The target is phosphatidate cytidylyltransferase from Rhodospirillales.

Target sequence: MSSGELEALLQAEVQRPVAPSVAQSIAAIAEAARQRHGAVAATLFYGSCLGRETLEGRIADLYLLVDSYAGAHRSRLSALANRALPPNVYYLETRDAEGAIVRAKYAVCSLADFAAGAGGRWFHPYLWARFAQPCRLVYSRDREVGAQVTAVLARSVLHTVKEGAALMQSGFTAEDLWTAVFRETYRTELRAEGPDRVKDLYDANRQYFEAAAKAALAALSIPADAGEQGASGQPARYRRPAQGGPPRSKWRLRRAQGKLLSVLRLTKAAFTFAGGPDYLAWKIERHSGVAVALTPWQRRHPLLAAPLLFWQLYRRGAFR

Starting binder sequence: FKKKMEKVFKSYPKNLKKALKNGSKEDMIAALVKFYFDMGLLIEDNDDDDDELANIFEDIFFPF

A model of the two together, with the target as the first chain:
């Protein structure tokens, strides 16, 4: 079996339909996001909204893949910040054809940085772990860009499965592999970690992850055990590669790097997160039930203001 | 989690006020970075995935 099977799987996944309401909403906000930036070659839709029947009350997750940062931004400073530490992240609201409010958080990344980072050439897993997860190609400038993006997604899966296989003992399942590697990649970020969050990701996308692991492990020459393959109701089990033990020092270094990069991204976001005030106000209202009217200072400095505002509302019992 | 979170939130206004008094953009950034780093470590160390307050905080403050 070859990497061509994996590319065919990803080609099918990026084109797999979403619910009609979601498709309509995504088309509207992806177009609005493209109009804010030049040089957009492709747009990916990812995250928890992929499986939803509607985007109502939710924020969609998008990636805008651009030819160059200079072409994508009106400001040279925004282009420099984007180049220095991809991606830049923005928040946008629009109305769809039905008049419903659609919300998205979108990232801007060049095709070159996407190919390098998601393709597995970066040491830190920020992009390659992200794009080992399901996504949809909702815009492509032409067929060749679409094929290029899909090829990178296939490399993301292959690289992530390779990293995950190095963590395994013989007799591992696809679930064992994906759970272990995603726990390690989550530890490289400043976020809550836990088996339930990784398990929820896997369970929501079980068929995809099992198929992707099968194709990727075959491409890595890690076959399933013959006596267990294809048994009804029993997951395939795989042999651990003969080479190498667990790469504990590598993952410790990745965690240190990831925390540093998270700090740098937050620092950059203090100056670059357009739409941040509206994002903050919506999130607080969702969790507290209290509508938030931001002052002019809070609108200019949303990341500085957010902890103060949360604390003020928390002390008044708003997050009960 | 809740008591540790409250300690971090109490220190942030002091750090930000000091930075604003100095007029230092670098000190304002440092206060923000310290707050988010300290809260990120609390969330990482929290064993209870069902902790509603920790989950609300992560959803609001770690958009990336």
């Amino acid at each position: 079996m070859s990497s061509g099977e994996l590319e065919a799987l990803l080609q099918a996944e990026v084109q797999r339909p979403v619910a009609p309401s979601v498709a309509q909403s995504i088309a509207a906000i992806a177009e609005a996001a493209r109009q804010r930036h030049g040089a957009v070659a492709a747009t990916l839709f990812y995250g928890s909204c992929l499986g939803r029947e509607t985007l109502e009350g939710r924020i969609a997750d998008l990636y805008l893949l651009v030819d160059s940062y200079a072409g994508a931004h009106r400001s040279r400073l925004s282009a420099l910040a984007n180049r220095a530490l991809p991606p830049n992240v923005y928040y946008l609201e629009t109305r769809d054809a039905e008049g419903a409010i659609v919300r998205a958080k979108y990232a801007v990344c060049s095709l070159a940085d996407f190919a390098a980072g998601a393709g597995g050439r970066w040491f830190h897993p920020y992009l390659w772990a992200r794009f080992a997860q399901p996504c949809r190609l909702v815009y492509s400038r032409d067929r060749e860009v679409g094929a290029q993006v899909t090829a990178v997604l296939a490399r993301s899966v292959l690289h992530t499965v390779k990293e995950g296989a190095a963590l395994m003992q013989s007799g591992f399942t696809a679930e064992d592999l994906w759970t272990a590697v995603f726990r390690e990649t989550y530890r490289t970020e400043l976020r809550a970690e836990g088996p339930d969050r990784v398990k929820d990701l896997y369970d929501a996308n079980r068929q995809y992850f099992e198929a992707a692991a099968k194709a990727a492990l075959a491409a890595l020459s890690i076959p399933a055990d013959a006596g267990e393959q294809g048994a009804s109701g029993q997951p395939a089990r795989y042999r651990r590669p003969a080479q190498g033990g667990p790469p504990r020092s590598k993952w410790r270094l990745r965690r240190a790097q990831g925390k540093l990069l998270s700090v740098l991204r937050l620092t950059k976001a203090a100056f670059t997160f357009a739409g941040g005030p509206d994002y903050l106000a919506w999130k607080i209202e969702r969790h507290s039930g209290v509508a938030v009217a931001l002052t002019p200072w809070q609108r200019r400095h949303p990341l500085l203001a957010a902890p103060l505002l949360f604390w003020q509302l928390y002390r008044r019992g708003a997050f009960r | 989690f809740k008591k540790k979170m409250e300690k971090v939130f109490k220190s942030y206004p002091k750090n930000l006020k000091k930075a604003l008094k100095n007029g230092s953009k670098e000190d304002m950034i440092a206060a923000l970075v310290k707050f988010y780093f300290d809260m990120g470590l609390l969330i990482e160390d929290n064993d209870d995935d069902d902790d509603e307050l920790a989950n609300i905080f992560e959803d609001i403050f770690f958009p990336f």

All structures and binding outcomes described here are computed predictions, and none comes from an experiment.

## Mutant 1: L32Y/V33L/I60K

In the starting binder, the first parent, Leu32 and Val33 of helix 2 lie against target Leu303 and Leu304 and against target Val263, respectively. Binder Ile60, in helix 3, nestles among target Lys283, Ile284, His287, Phe310 and Phe319. The three substitutions give a predicted loss, and the mutant cannot be placed reliably on the target. A positive charge in a largely nonpolar site beside target Lys283 is a plausible cause, as is crowding by the larger helix 2 residues.

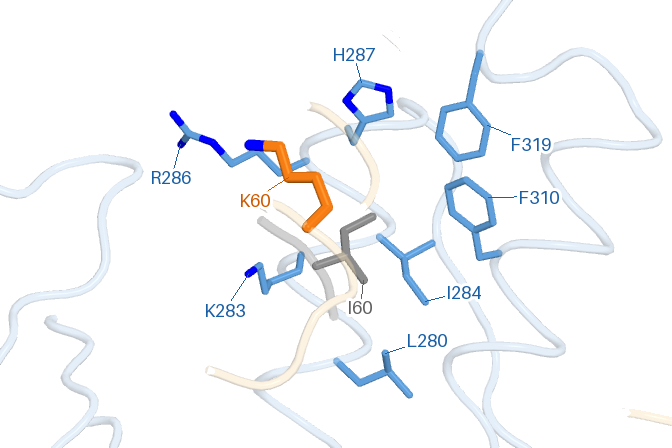
I60K is shown with target Lys283, Ile284, His287, Phe310 and Phe319, with the old side chain in gray, the new one in orange and target residues in blue. These views use one predicted model apiece and draw its polar contacts as dashes; the text follows the consensus of the predictions, so the two can differ.

## Mutant 2: E6A/Y12L

In binder helix 1, Glu6 rests on target Trp311 and Tyr314, hydrogen bonding to the latter. Binder Tyr12 covers target Pro307 and Leu308 and bonds to the backbone of target Leu304. A large predicted loss follows, with no dependable model of the complex. Neither new side chain can form a hydrogen bond, which may leave the helix poorly anchored.

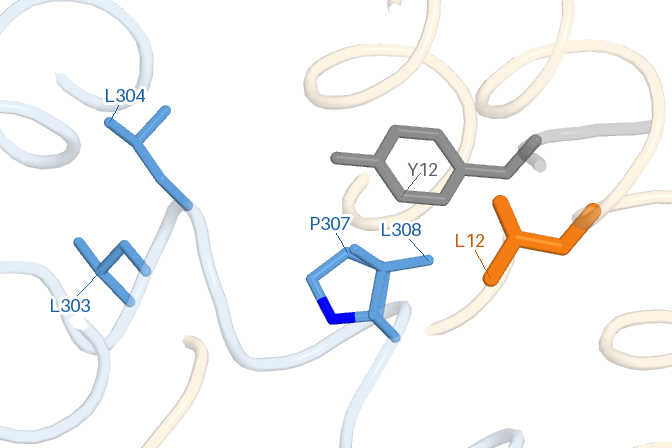
Y12L is shown beside target Leu304, Pro307 and Leu308.

## Mutant 3: E6L/F9L/F62I

Binder Glu6, the partner of target Tyr314, now changes along with Phe9, which contacts target Pro307, Phe310 and Trp311, and Phe62, which meets target Leu190 from the binder's C-terminal tail. The predicted loss is large, and the binding mode is uncertain. Aliphatic side chains may be poor replacements for a hydrogen bond and aromatic packing.

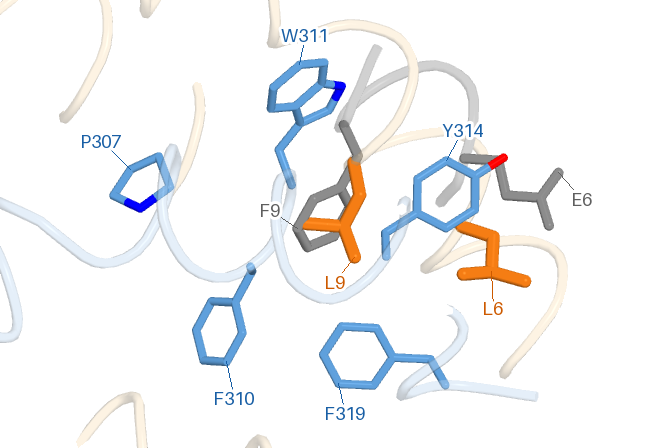
F9L and E6L appear with target Pro307, Phe310, Trp311 and Tyr314.

## Mutant 4: D47P/F62N/F64Y

Binder Asp47, in the loop before helix 3, has no stable partner. In the tail, Phe62 touches target Leu190, and Phe64 touches target Val89, Leu266 and Ala269. This combination brings a predicted gain and becomes the parent. Binder Asn62 meets target Arg191 and forms a backbone hydrogen bond to target Lys105, while Tyr64 lies against target Tyr46. Binder Pro47 only grazes target Gly194 and Pro195. A more polar tail may suit these surroundings, although a stiffer loop could also contribute.

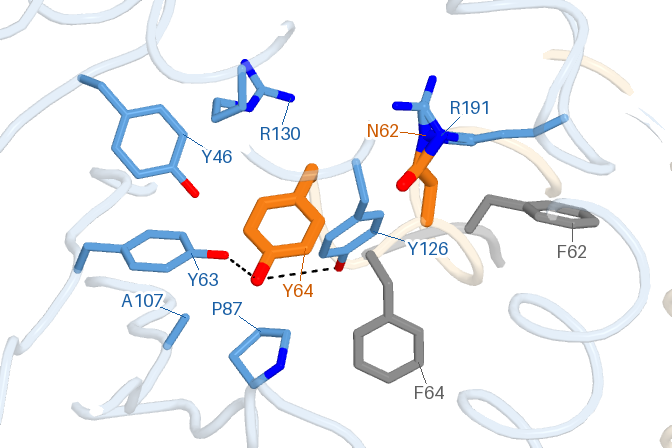
F64Y and F62N are shown with target Tyr46, Pro87, Tyr126, Arg130 and Arg191.

## Mutant 5: Y12M/F35L/L41Q

Binder Tyr12 bonds to the backbone of target Leu304 and, like Phe35 of helix 2, lies on target Pro307. Binder Leu41 contacts target Leu190 and Lys259. The result is a large predicted loss, without a trustworthy placement. Removal of the tyrosine's ring and hydroxyl is again a suspect, though the other substitutions also reduce nonpolar surface.

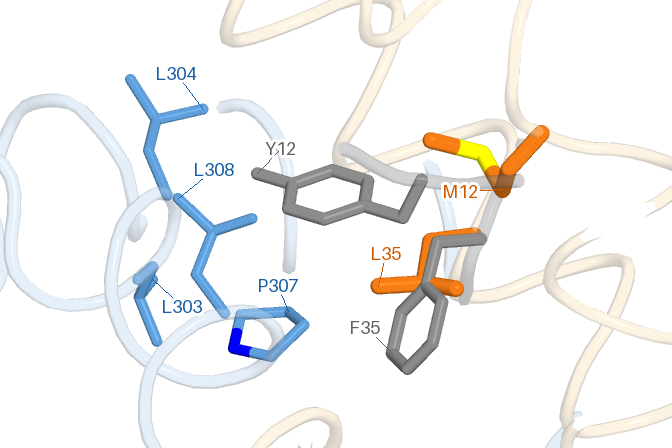
Y12M and F35L are overlaid on the parent's pose near target Leu304, Pro307 and Leu308.

## Mutant 6: F35V/L53I/Y64I

In the parent, Phe35 touches target Pro307, Leu53 of helix 3 touches target Trp311 and Tyr314, and Tyr64 touches target Tyr46. Predicted binding is essentially unchanged, and the parent is kept. Binder Val35 scarcely reaches target Pro307, Ile53 retains target Tyr314, and Ile64 meets target Arg265 and Ala269 while its backbone bonds to target Tyr126. The salt bridge from binder Glu44 to target Lys259 disappears. These positions may be tolerant, or opposing effects may cancel.

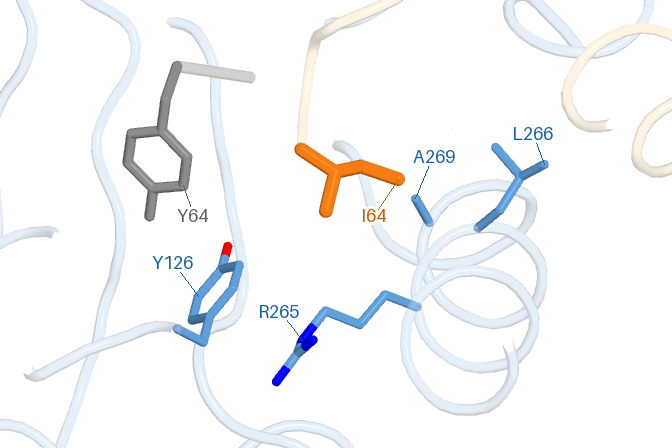
Y64I is shown with target Tyr126, Arg265 and Ala269, with the parent overlaid on the mutant's pose.

## Mutant 7: F9L/I29L

Binder Phe9 sits against target Pro307 and Trp311, and Ile29, in helix 2, against target Phe271. Placing leucine at both produces a predicted loss. Binder Leu9 contacts target Phe310, Trp311 and Tyr314, and Leu29 keeps target Phe271, but the binder shifts. Its Glu6 no longer bonds to target Tyr314, and its Leu16 leaves target Leu308. The original shapes probably hold the helices in better register.

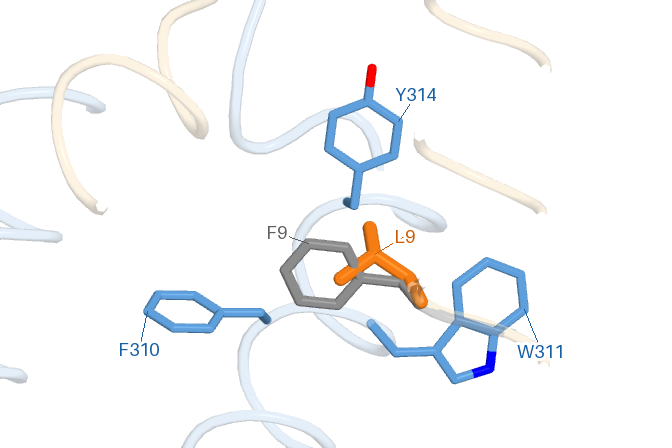
F9L is shown with target Phe310, Trp311 and Tyr314, with the parent overlaid on the mutant's pose.

## Mutant 8: E6S/I29Q/F61R

Binder Glu6 bonds to target Tyr314, Ile29 meets target Phe271, and Phe61, at the end of helix 3, lies among target Leu266, Leu303 and Pro307. The mutant suffers a large predicted loss and has no well-defined position on the target. Glutamine and arginine are probably costly to bury against these nonpolar residues, and serine may be too short to reach the tyrosine.

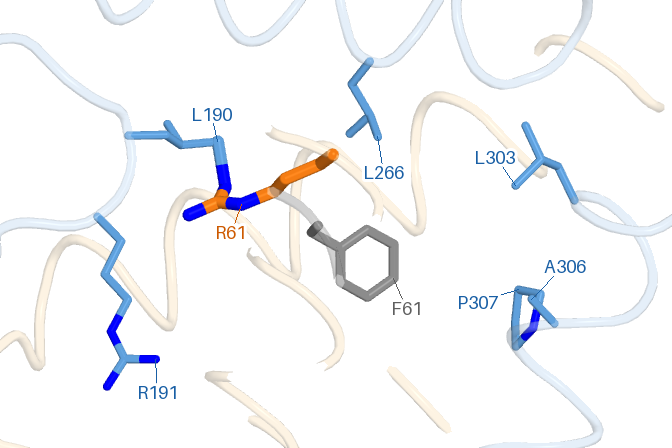
F61R appears with target Leu266, Leu303, Ala306 and Pro307.

## Mutant 9: L53A/P63I

Binder Leu53 leans on target Trp311 and Tyr314, while Pro63, in the tail, touches target Val89. A predicted gain makes this mutant the parent. Binder Ala53 still contacts target Tyr314, and Ile63 reaches target Phe273, Tyr279 and Leu303. In helix 1, Met5 regains target Tyr314 and Phe9 regains target Phe310. Isoleucine plausibly fills a hydrophobic patch that proline misses, while alanine may give helix 1 room to settle.

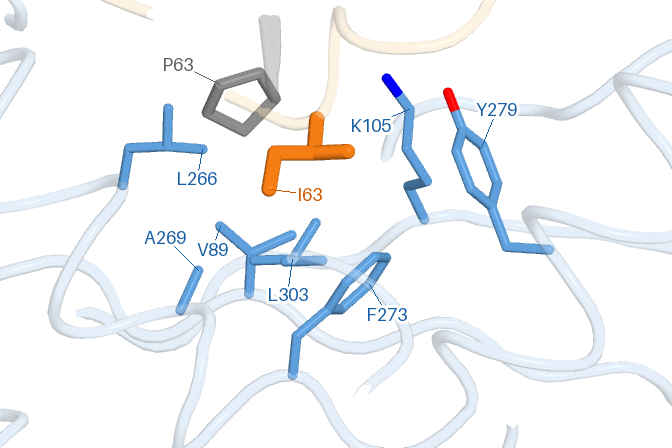
P63I is shown with target Val89, Phe273, Tyr279 and Leu303.

## Mutant 10: K2F/M5L

Near the binder's N terminus, Lys2 brushes target Tyr314 and Met5 lies against it. Substituting both leads to a large predicted loss, and no reliable complex emerges. These modest contacts do not explain so great an effect.

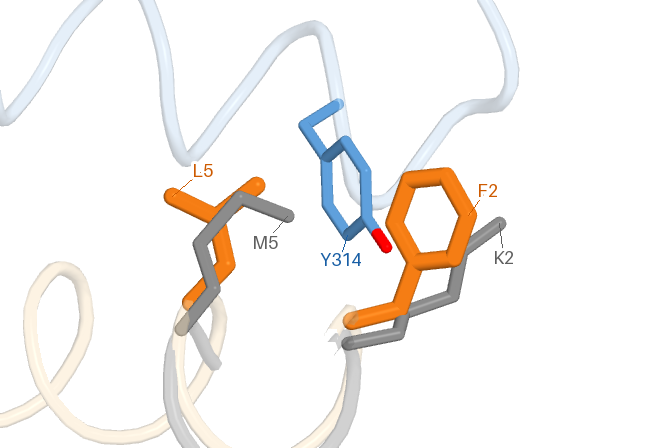
M5L and K2F are overlaid on the parent's pose beside target Tyr314.

## Mutant 11: Y36Q/E44N/N62L

In binder helix 2, Tyr36 contacts target Leu266 and Glu44 pairs with target Lys259. The backbone of binder Asn62 bonds to target Lys105 and Tyr279. Here the prediction is a large loss. Binder Gln36 keeps target Leu266, but Asn44 only skims target Arg187, Glu189 and Leu190, and Leu62 loses its backbone bonds. Since mutant 6 gives up the same salt bridge at no net cost, the disturbed tail or the missing ring at position 36 seems the likelier cause.

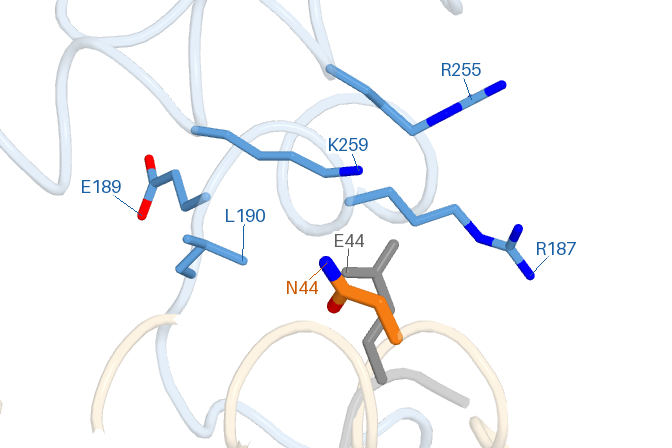
E44N is shown with target Arg187, Glu189, Leu190, Arg255 and Lys259.

## Mutant 12: Y12E/I63T

Binder Tyr12 engages target Leu304, Pro307 and Leu308, and Ile63 engages target Phe273, Tyr279 and Leu303. The pair of substitutions causes a large predicted loss and leaves the new contacts undetermined. Both introduce polarity against mostly hydrophobic surfaces, and glutamate cannot donate a hydrogen bond as tyrosine does, so either could be responsible.

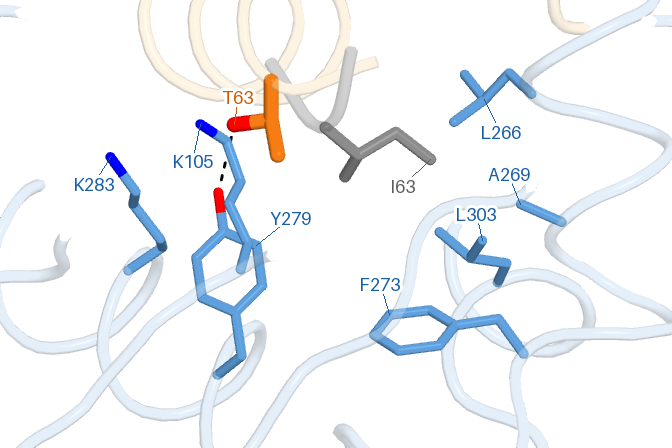
I63T appears with target Phe273, Tyr279 and Leu303.

## Mutant 13: N62F/Y64F

Binder Asn62 makes backbone bonds to target Lys105 and Tyr279. Binder Tyr64 now lies among target Pro87, Val89, Tyr126, Arg265 and Ala269, bonding through its backbone to target Tyr126 and Arg130 and through its hydroxyl to the backbone of target Arg265. Restoring the original phenylalanines yields a large predicted loss, with no credible placement. This suggests that the tail depends on its polar groups, without showing which residue matters more.

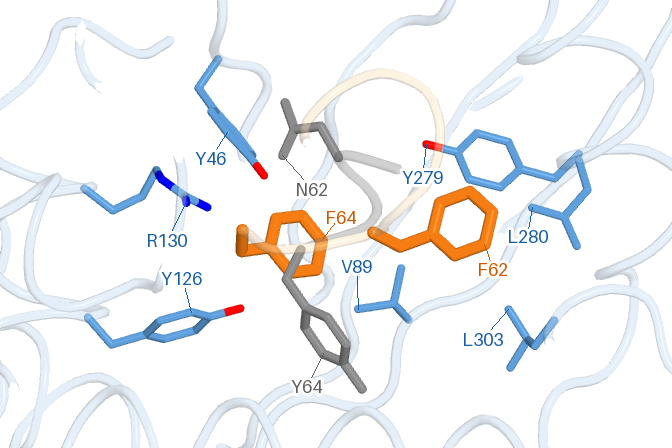
Y64F and N62F are shown with target Val89, Tyr126, Arg130 and Tyr279.

## Mutant 14: E52Q/A53D/I56Q

Along binder helix 3, Glu52 lightly touches target Arg320, Ala53 meets target Tyr314, and Ile56 fits against target His287, Phe310 and Phe319. The outcome is a predicted loss. Binder Gln52 bonds to the backbone of target Arg320 and Asp53 to target Tyr314, but binder Glu6 loses its own bond to that tyrosine, and Gln56 gives up target Phe310. The new hydrogen bonds apparently fail to repay the interactions they replace.

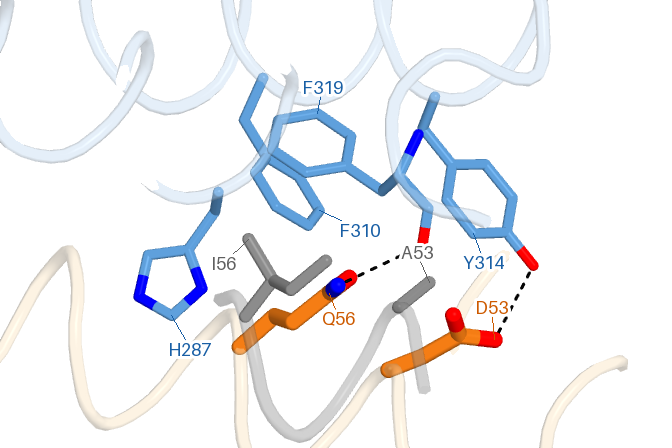
I56Q and A53D appear with target His287, Phe310, Tyr314 and Phe319.

## Mutant 15: K10E/Y36H/E58N

Binder Lys10, in helix 1, rests on target Trp311, Tyr36 rests on target Leu266, and Glu58, in helix 3, just reaches target Ala192. The mutant shows a predicted gain and replaces the parent. Binder Glu10 and His36 keep the same partners, Asn58 grazes target Arg191 and Ala192, and Ile63 picks up target Val89. Such small contact changes offer no clear explanation.

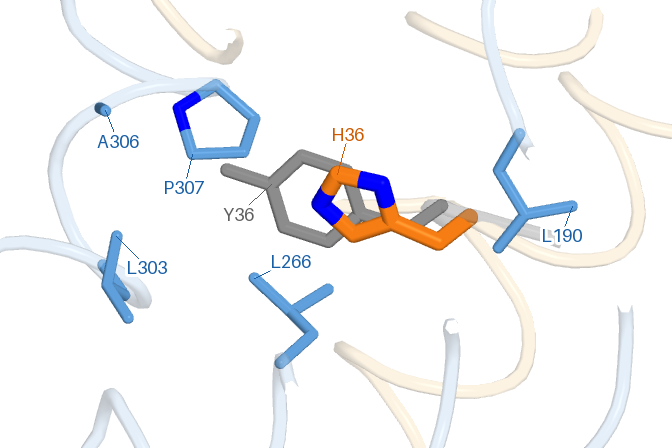
Y36H is shown with target Leu190, Leu266 and Leu303.

## Mutant 16: M5F/F37L

Binder Met5 lies on target Tyr314, while Phe37, in helix 2, makes only marginal contact with target Lys259 and Val263. The substitutions deliver a predicted gain and are both retained. Binder Phe5 stays on target Tyr314 and Leu37 has no persistent partner. Binder Phe9 gains target Pro307 and Phe61 gains target Leu280, although Ile56 leaves target Phe310. Ring-to-ring packing at position 5 may help, which would fit the loss with leucine in mutant 10, but neither mutant isolates it.

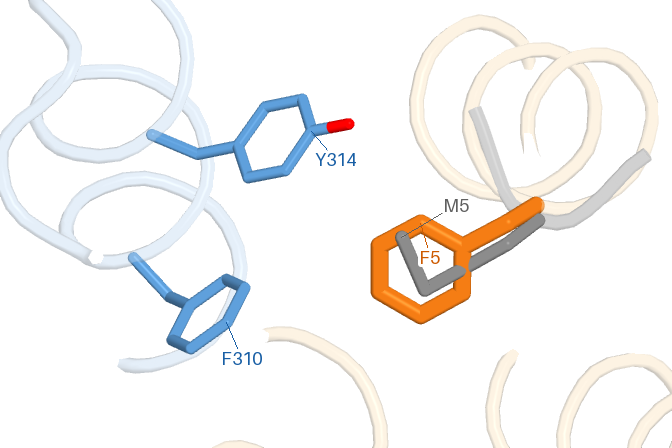
M5F is shown beside target Phe310 and Tyr314.

## The resulting design

Mutant 16 is the best design overall, with a large predicted gain over the start and a confidently modelled interface. It carries M5F/K10E/Y36H/F37L/D47P/L53A/E58N/F62N/P63I/F64Y.

Final binder sequence: FKKKFEKVFESYPKNLKKALKNGSKEDMIAALVKFHLDMGLLIEDNPDDDDEAANIFNDIFNIY

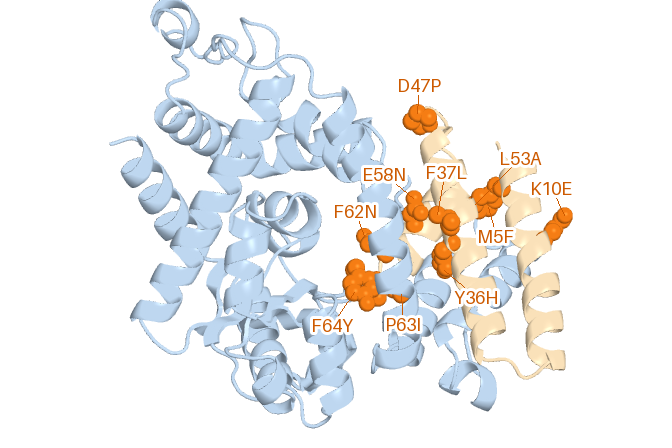
The final complex is shown with the target in pale blue, the binder in pale orange and the side chains that differ from the start as orange spheres.

Because every mutant combines substitutions, preferences at single positions remain inferences. In binder helix 1, the predictions favor aromatic residues along the target stretch from Leu304 to Tyr314: Phe5, Phe9 and Tyr12, with Tyr12 bonding to the target backbone and binder Glu6 to target Tyr314. In helices 2 and 3, they favor nonpolar Ile29, Leu32, Ile56, Ile60 and Phe61, with a small alanine at position 53. Binder Glu44 and Asp59 supply negative charges opposite target Arg255, Lys259 and Lys283.

In the binder's tail, the favored combination is a polar Asn62, a hydrophobic Ile63 against target Phe273, and a Tyr64 that both packs and hydrogen bonds, with the backbone tied to target Lys105, Tyr126, Arg130 and Tyr279. The predictions argue against replacing binder Glu6 or Tyr12, shrinking Phe9, making position 62 hydrophobic, or placing polar or charged side chains at positions 29, 56, 60, 61 and 63.